The target is a DUF3297 family protein from Burkholderiales.

Target sequence: MNGTTQLPPLPDRLSIDPRSPHHVAAVFEHDVGIRLNDKERQDVEEYCISEGWIKVPAGKTLDRKGHPLLIKLKGKVEAFYR

Starting antibody Fv, numbered sequentially along each chain: VH: EVQLQESGPSLVKPSQTLSLTCSVTGDPDDRDTWSWIRKFPGNKLEYMGYIDYKGFTLYHPSLKSRISITRDTSKNQYYLQLNSVTTEDTATYYCASEYDGVWGAGTTVTVSS VL: DIVLTQSPATLSVTPGDSVSLSCRASQSIFGKLHWYQQKSHESPRLLIKYVYALASGIPSRFSGSGSGTDFTLSINSVETEDFGMYFCQQSLRVLRTFGGGTKLEIK

Structure prediction before any mutation:
């Protein structure tokens, strides 16, 4: 058996927001990429593969705490390590 | 309103462990994330890592082998431990609230024999 | 790894001048760009969130612009209290990175 450290499996649902129950810190020690409908996006805040959506900022709109409002975009979602 | 204050030794010898405390007062958000950032001589900033409200941590890859961020939520205190320091760890250390964007006043740590 | 490059390294100006500070990202960061000010002997102070939004208590002479990889912090009519370091920071990645800073100094 080799001594190579394995990458953690990418979960079905993942958020970059540490406040989210779907945030998995170990995954973010690595560089994660997301595709929606086979086109990579780099503005993804959260994804769910089984439900087929990503959440991205809704333009320049911020909430009362100064954080971006998010919108859900539906489609085929793939997650990968770079 | 939230206020942060770092405390700890100002001088640490090489190979020792640097230990700092971040004390949070005011009205912190229950789901905030607390980070440590340091500023080197020459004004370069390095994001060292964070601890989230669930106690999970994420560390800068260059520090992962020797850094530990912990907390005591009953005291609203967050701790930085940096093992095996060298003179290159001489910096001003800050804690910060990620959600509110507020930083502490900073504490300068010199690593010298 | 997302590298933020700030230019110039130093700006020497007279109070009343208007200035622009540049921050360029090694890849698109989709408006996840923030500006901090740090005066001598003070902690960093958040100036601007998400490219455009002034943080609480920040004077209107400060403004931000840009998109994608190119961002600018503008100060209209610099006041003596504005001298100090300015840093940009990206939040696209969970592991934040900062620019190298621009020193705004009196001429």
């Amino acid at each position: 058996m080799n001594g190579t450290t394995q990458l953690p499996p990418l979960p079905d649902r993942l958020s970059i927001d540490p406040r989210s129950p779907h945030h998995v810190a170990a995954v973010f020690e690595h560089d994660v990429g997301i595709r929606l409908n086979d086109k990579e996006r780099q503005d993804v805040e959260e994804y769910c593969i089984s439900e087929g959506w990503i959440k991205v900022p809704a333009g320049k709109t911020l909430d009362r705490k100064g954080h971006p409002l998010l919108i859900k975009l539906k489609g085929k979602v793939e997650a990968f390590y770079r | 309103e939230v206020q942060l204050q770092e405390s700890g030794p100002s001088l640490v010898k090489p190979s020792q462990t640097l230990s700092l405390t971040c004390s949070v007062t005011g009205d912190p958000d229950d789901r905030d994330t607390w980070s440590w950032i340091r500023k080197f001589p020459g004004n370069k900033l390095e994001y060292m890592g964070y601890i989230d409200y669930k106690g999970f941590t994420l560390y800068h890859p260059s520090l992962k082998s020797r850094i530990s961020i912990t907390r005591d939520t009953s005291k609203n205190q967050y701790y930085l431990q940096l093992n095996s320091v060298t003179t290159e760890d001489t910096a001003t250390y800050y804690c910060a609230s990620e959600y509110d964007g507020v930083w502490g006043a900073g504490t300068t740590v010199t690593v010298s024999s | 790894d997302i590298v933020l490059t700030q230019s110039p390294a130093t700006l020497s100006v007279t109070p009343g001048d208007s200035v622009s500070l540049s921050c360029r990202a090694s890849q698109s960061i989709f408006g996840k760009l923030h500006w901090y000010q740090q005066k001598s002997h003070e902690s960093p102070r958040l100036l601007i969130k998400y490219v455009y939004a002034l943080a609480s208590g920040i004077p209107s002479r400060f403004s931000g612009s840009g998109s994608g990889t190119d961002f600018t912090l503008s100060i209209n009519s610099v006041e003596t209290e504005d001298f100090g370091m300015y840093f940009c920071q990206q939040s696209l990645r969970v592991l934040r990175t900062f620019g190298g800073g621009t020193k705004l100094e009196i001429k």

Every structure and binding outcome here comes from computation rather than experiment.

Problem: VH T33 packs on target P18, and VH D52 grazes target P18 and H23. Is predicted binding lower or higher after VH T33M and D52R?

Solution: Lower. The design has no reliable pose, so its contacts are unknown. The longer side chains may crowd the surface around P18.

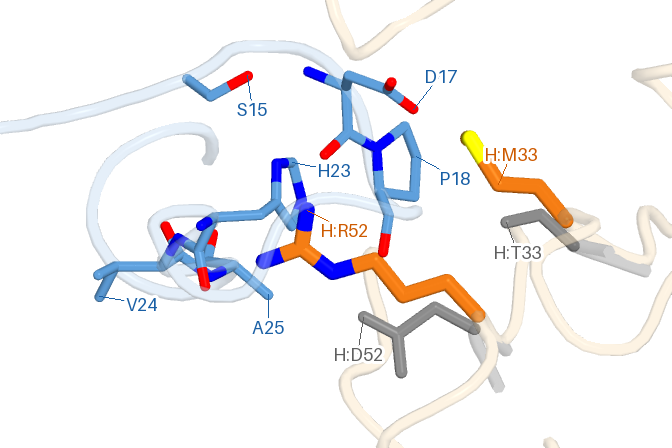
VH T33M and D52R, overlaid on the earlier pose near target P18 and H23, with old side chains gray, new ones orange and target residues blue. Here and below, any dashes link polar atoms that lie close in one sampled model; the text goes by what most predictions agree on, which may be fewer bonds.

Problem: VL K32 and R93 form salt bridges with target E45 and D31, while VL K49 brushes target G66. Would VL K32Y, K49Y and R93L change predicted binding?

Solution: Yes, it weakens, and the pose becomes uncertain. Neither tyrosine nor leucine can form a salt bridge, a plausible cause.

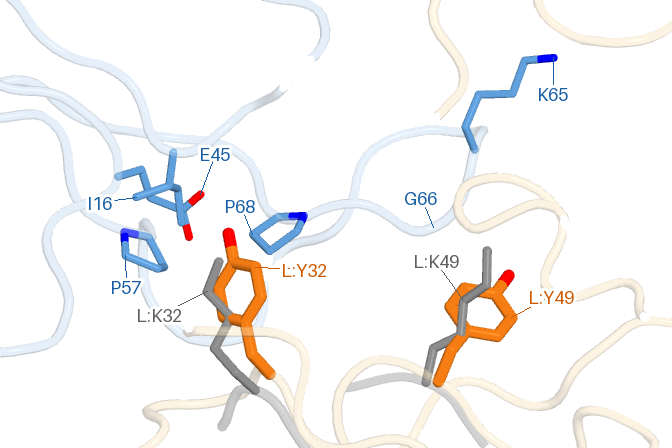
VL K32Y and K49Y, overlaid on the earlier pose near target E45 and G66.

Problem: VH D52 grazes target P18 and H23, and VH Y99 packs against target R19, K65 and H67. True or false: VH D52L and Y99H would boost predicted affinity.

Solution: False; it goes down. No dependable pose emerges to show which substitution is responsible.

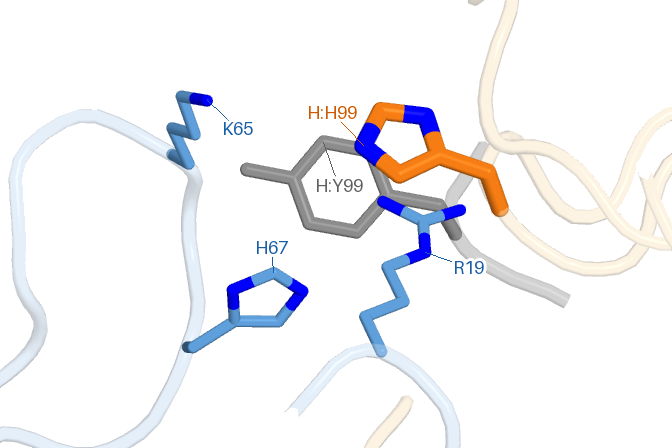
VH Y99H with target R19, K65 and H67.

Problem: VH Y50 hydrogen-bonds to target H23, VH Y99 lies against target R19, K65 and H67, and VL Y50 covers target L62, G66, H67 and P68. Is modelled binding lower or higher after VH Y50F, VH Y99N and VL Y50R?

Solution: Lower, again without a trustworthy pose. Losing a hydroxyl and two packed rings at once may cost too much.

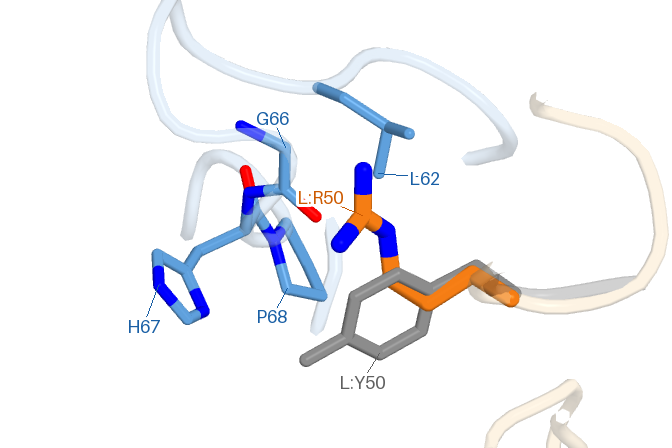
VL Y50R, overlaid on the earlier pose near target L62, G66, H67 and P68.

Problem: VL Y50 covers that same patch, while VL L92 skims target I16, Q42 and D43. Would VL Y50F and L92F alter predicted binding?

Solution: No, essentially not, and the starting design remains the best so far. VL F50 keeps all the tyrosine's partners, suggesting that the ring matters more than the hydroxyl. VL F92 packs on Q42, while VH Y99 loses target K65.

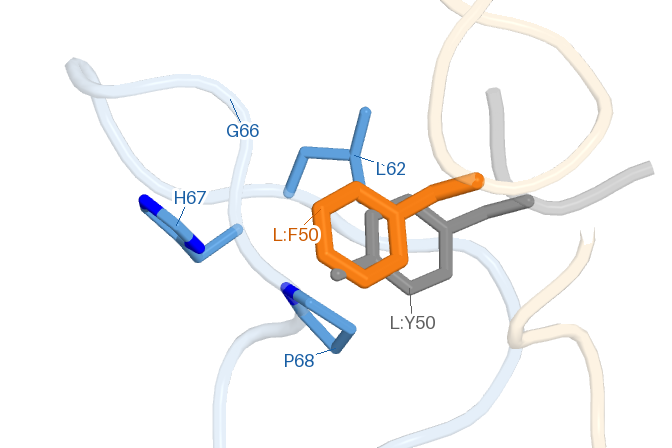
VL Y50F with target L62, G66, H67 and P68.

Problem: VL A53 barely reaches target L62, and VL L92 skims target I16, Q42 and D43. True or false: VL A53H and L92Y would raise predicted affinity.

Solution: True, and both substitutions carry forward. VL H53 packs on L62, and VL Y92 packs on Q42 and hydrogen-bonds to its backbone, which phenylalanine's ring cannot do. Both probably turn glancing contacts into useful ones.

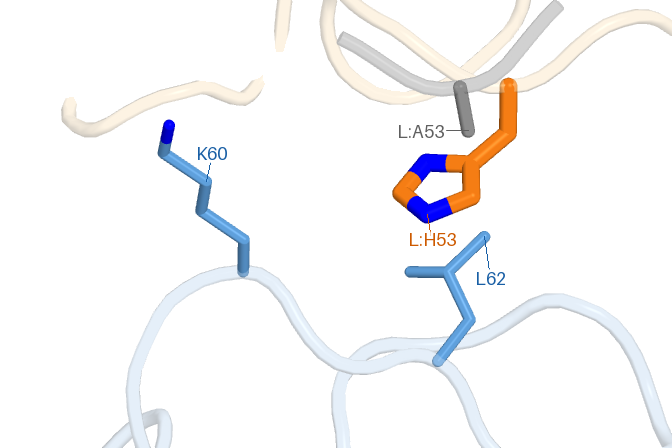
VL A53H with target K60 and L62.

Problem: VH T33 rests on target P18, and VH Y99 on target R19 and H67. Is predicted binding lower or higher after VH T33V and Y99D?

Solution: Higher, making this the best design so far. VH V33, similar to threonine in size but nonpolar, packs on P18 and R19. VH D99 hydrogen-bonds to H67 and forms a salt bridge with R19, as VH D29 loses its own. A negative charge likely suits this basic patch, though the substitutions share the credit.

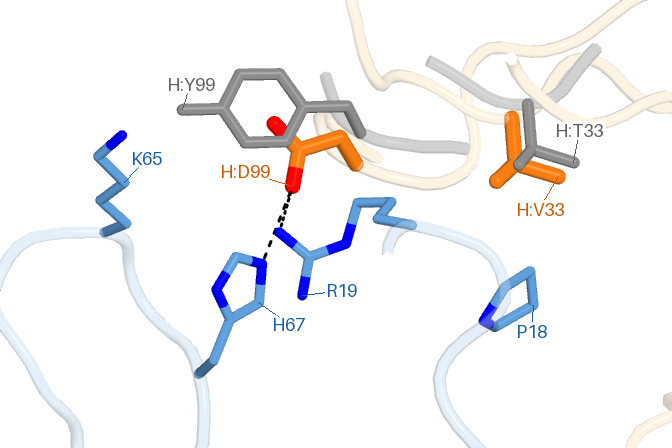
VH T33V and Y99D with target P18, R19, K65 and H67.

Problem: VL K49 grazes target L62 and G66, while VL Y92 packs on and hydrogen-bonds to target Q42. Would VL K49T and Y92N change modelled binding from the best design so far?

Solution: Yes, it weakens. VL T49 only brushes L62, and VL N92 leaves Q42, merely grazing target I16. Asparagine is probably too short to replace the tyrosine.

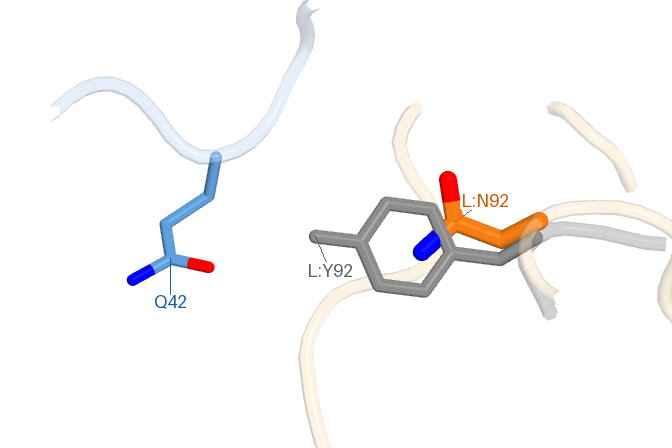
VL Y92N with target Q42.

Problem: VH E98 has no steady contact, VL R93 forms a salt bridge with target D31, and VL V94 packs on target F28. True or false: VH E98F, VL R93K and VL V94L would boost predicted affinity.

Solution: True, by a large margin, and all three carry forward. VH F98 packs on target P18, and VL L94 spans target I16, P18 and F28. Burying more of this hydrophobic surface plausibly outweighs losing the salt bridge, as VL K93 now hardly meets D31, and the hydrogen bond from VH Y50 to target H23.

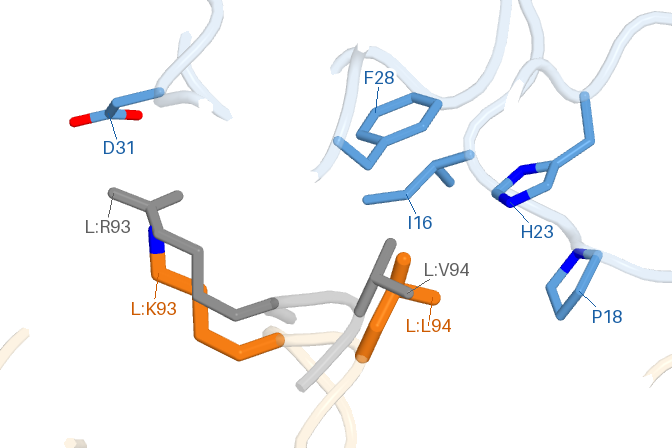
VL R93K and V94L with target I16, P18, F28 and D31.

Problem: VH D52 grazes target P18 and H23, VH F56 packs on target A25, and VH D100 skims target R19 and H67. Is predicted binding lower or higher after VH D52N, F56S and D100L?

Solution: Neither; it is essentially the same, so none is kept. VH N52 packs on P18 and hydrogen-bonds to its backbone, but VH S56 scarcely reaches A25 and VH L100 has no steady partner. Gains and losses may cancel.

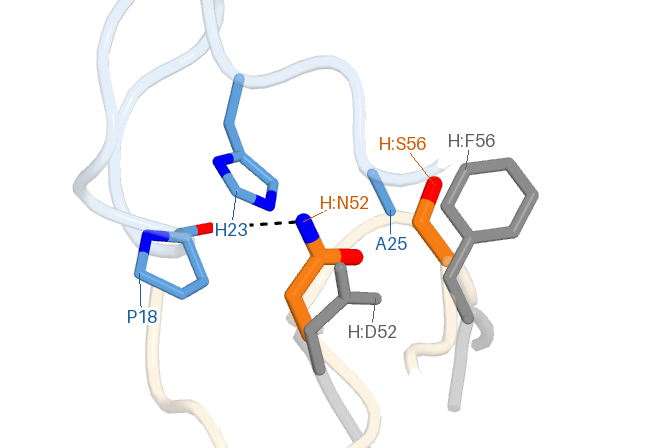
VH D52N and F56S with target P18, H23 and A25.

Problem: VH V33 sits on target P18, and VL Y50 on target L62 and P68. Would VH V33L and VL Y50R alter predicted binding?

Solution: Yes, it becomes far weaker. Both new residues keep those partners, and only VH R31's packing on target P21 disappears, so the contacts explain little. Leucine may be too bulky, or arginine a poor substitute for a ring on a nonpolar patch.

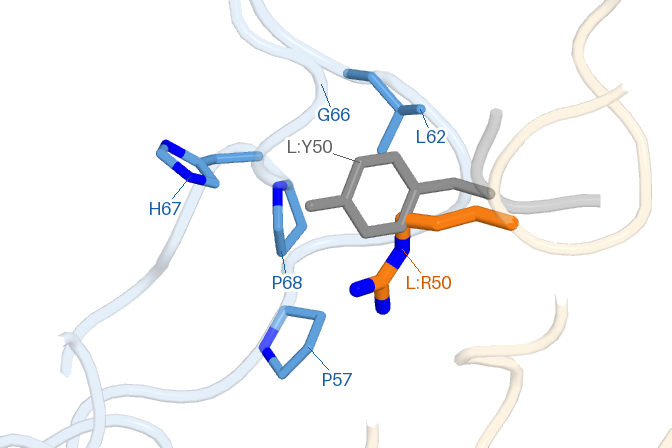
VL Y50R with target L62, G66, H67 and P68.

Problem: VL F30 packs on target Q42, while VL A55 makes no steady contact. True or false: VL F30L and A55E would raise expected affinity.

Solution: False; it falls. VL L30 packs on both Q42 and target D43, and VL E55 still finds no partner. The contacts do not account for the drop.

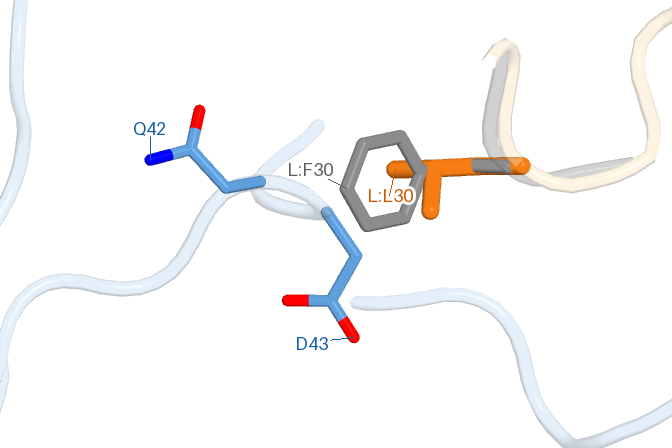
VL F30L with target Q42 and D43.

Problem: VH F56 packs on target A25, while VL H53 packs on target K60 and L62 and hydrogen-bonds to the K60 backbone. Is modelled binding lower or higher after VH F56L and VL H53D?

Solution: Lower. VH L56 only grazes A25, and VL D53 keeps L62 but loses K60 despite their opposite charges. Histidine's reach and hydrogen bond probably matter more here than charge.

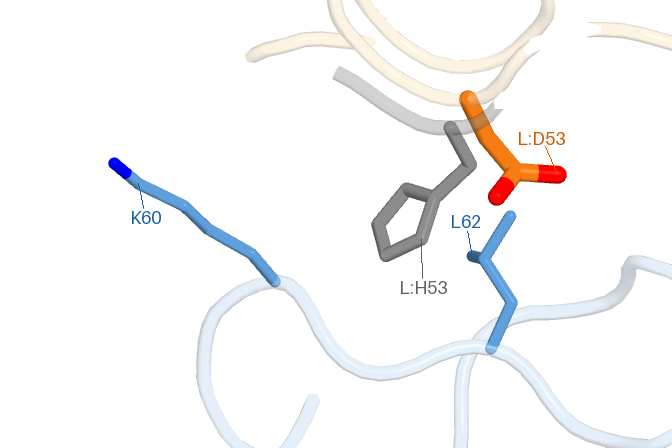
VL H53D with target K60 and L62.

Problem: VH R31 packs on target P21, and VH Y50 on target P18. Would VH R31Q and Y50P change predicted binding?

Solution: Yes, it weakens. VH Q31 just brushes target R19, VH P50 has no steady contact, and VL L94 loses target I16 and F28. Replacing the ring with proline may unsettle the neighboring hydrophobic packing.

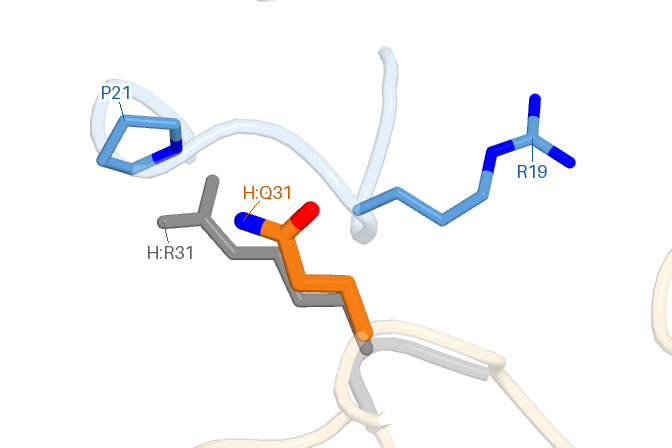
VH R31Q with target R19 and P21.

Problem: VH F56 rests on target A25, VL Y50 packs on target L62 and P68, and VL Y92 hydrogen-bonds to the target Q42 backbone. True or false: VH F56L, VL Y50L and VL Y92T would boost predicted affinity.

Solution: False; it drops sharply. VH L56 barely reaches A25, VL L50 keeps only P68, and VL T92 leaves Q42 to graze target I16. Smaller side chains likely leave gaps where the rings were.

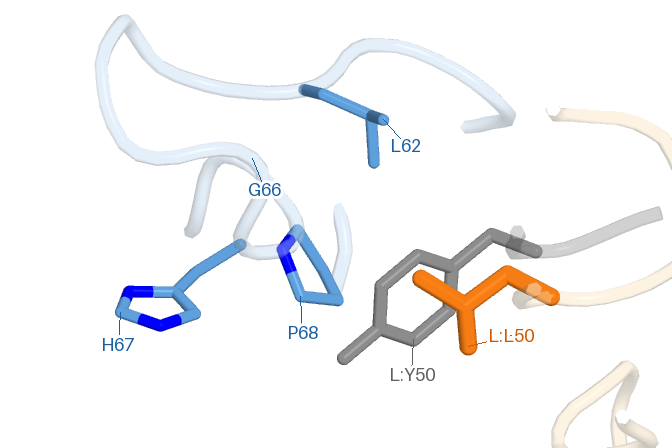
VL Y50L with target L62, G66, H67 and P68.

The best design overall carries VH T33V, E98F and Y99D with VL A53H, L92Y, R93K and V94L. It has a confidently modelled interface and is predicted to bind far better than the start.

Final sequence: VH: EVQLQESGPSLVKPSQTLSLTCSVTGDPDDRDVWSWIRKFPGNKLEYMGYIDYKGFTLYHPSLKSRISITRDTSKNQYYLQLNSVTTEDTATYYCASFDDGVWGAGTTVTVSS VL: DIVLTQSPATLSVTPGDSVSLSCRASQSIFGKLHWYQQKSHESPRLLIKYVYHLASGIPSRFSGSGSGTDFTLSINSVETEDFGMYFCQQSYKLLRTFGGGTKLEIK

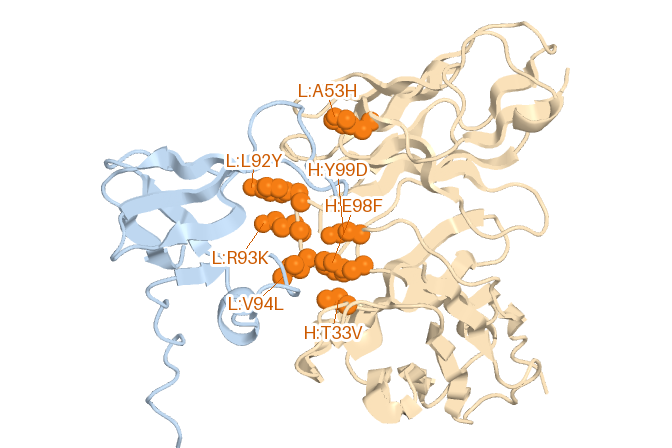
The final complex, with the target pale blue, the binder pale orange and side chains that differ from the start as orange spheres.

The predictions favor hydrophobic cover for target I16, P18 and F28, supplied by a compact valine at VH 33, rings at VH 50 and 98, and leucine at VL 94. They favor aspartate at VH 99 facing target R19, and retain VL K32 opposite target E45. An aromatic ring at VL 50 suits target L62 and P68, while VL H53 and Y92 reach the backbone of target K60 and Q42.

They disfavor designs with longer side chains at VH 33, arginine or leucine at VH 52 or VL 50, proline at VH 50, aspartate at VL 53, or short polar residues at VL 92. Because the substitutions come in groups, each single-position preference remains an inference.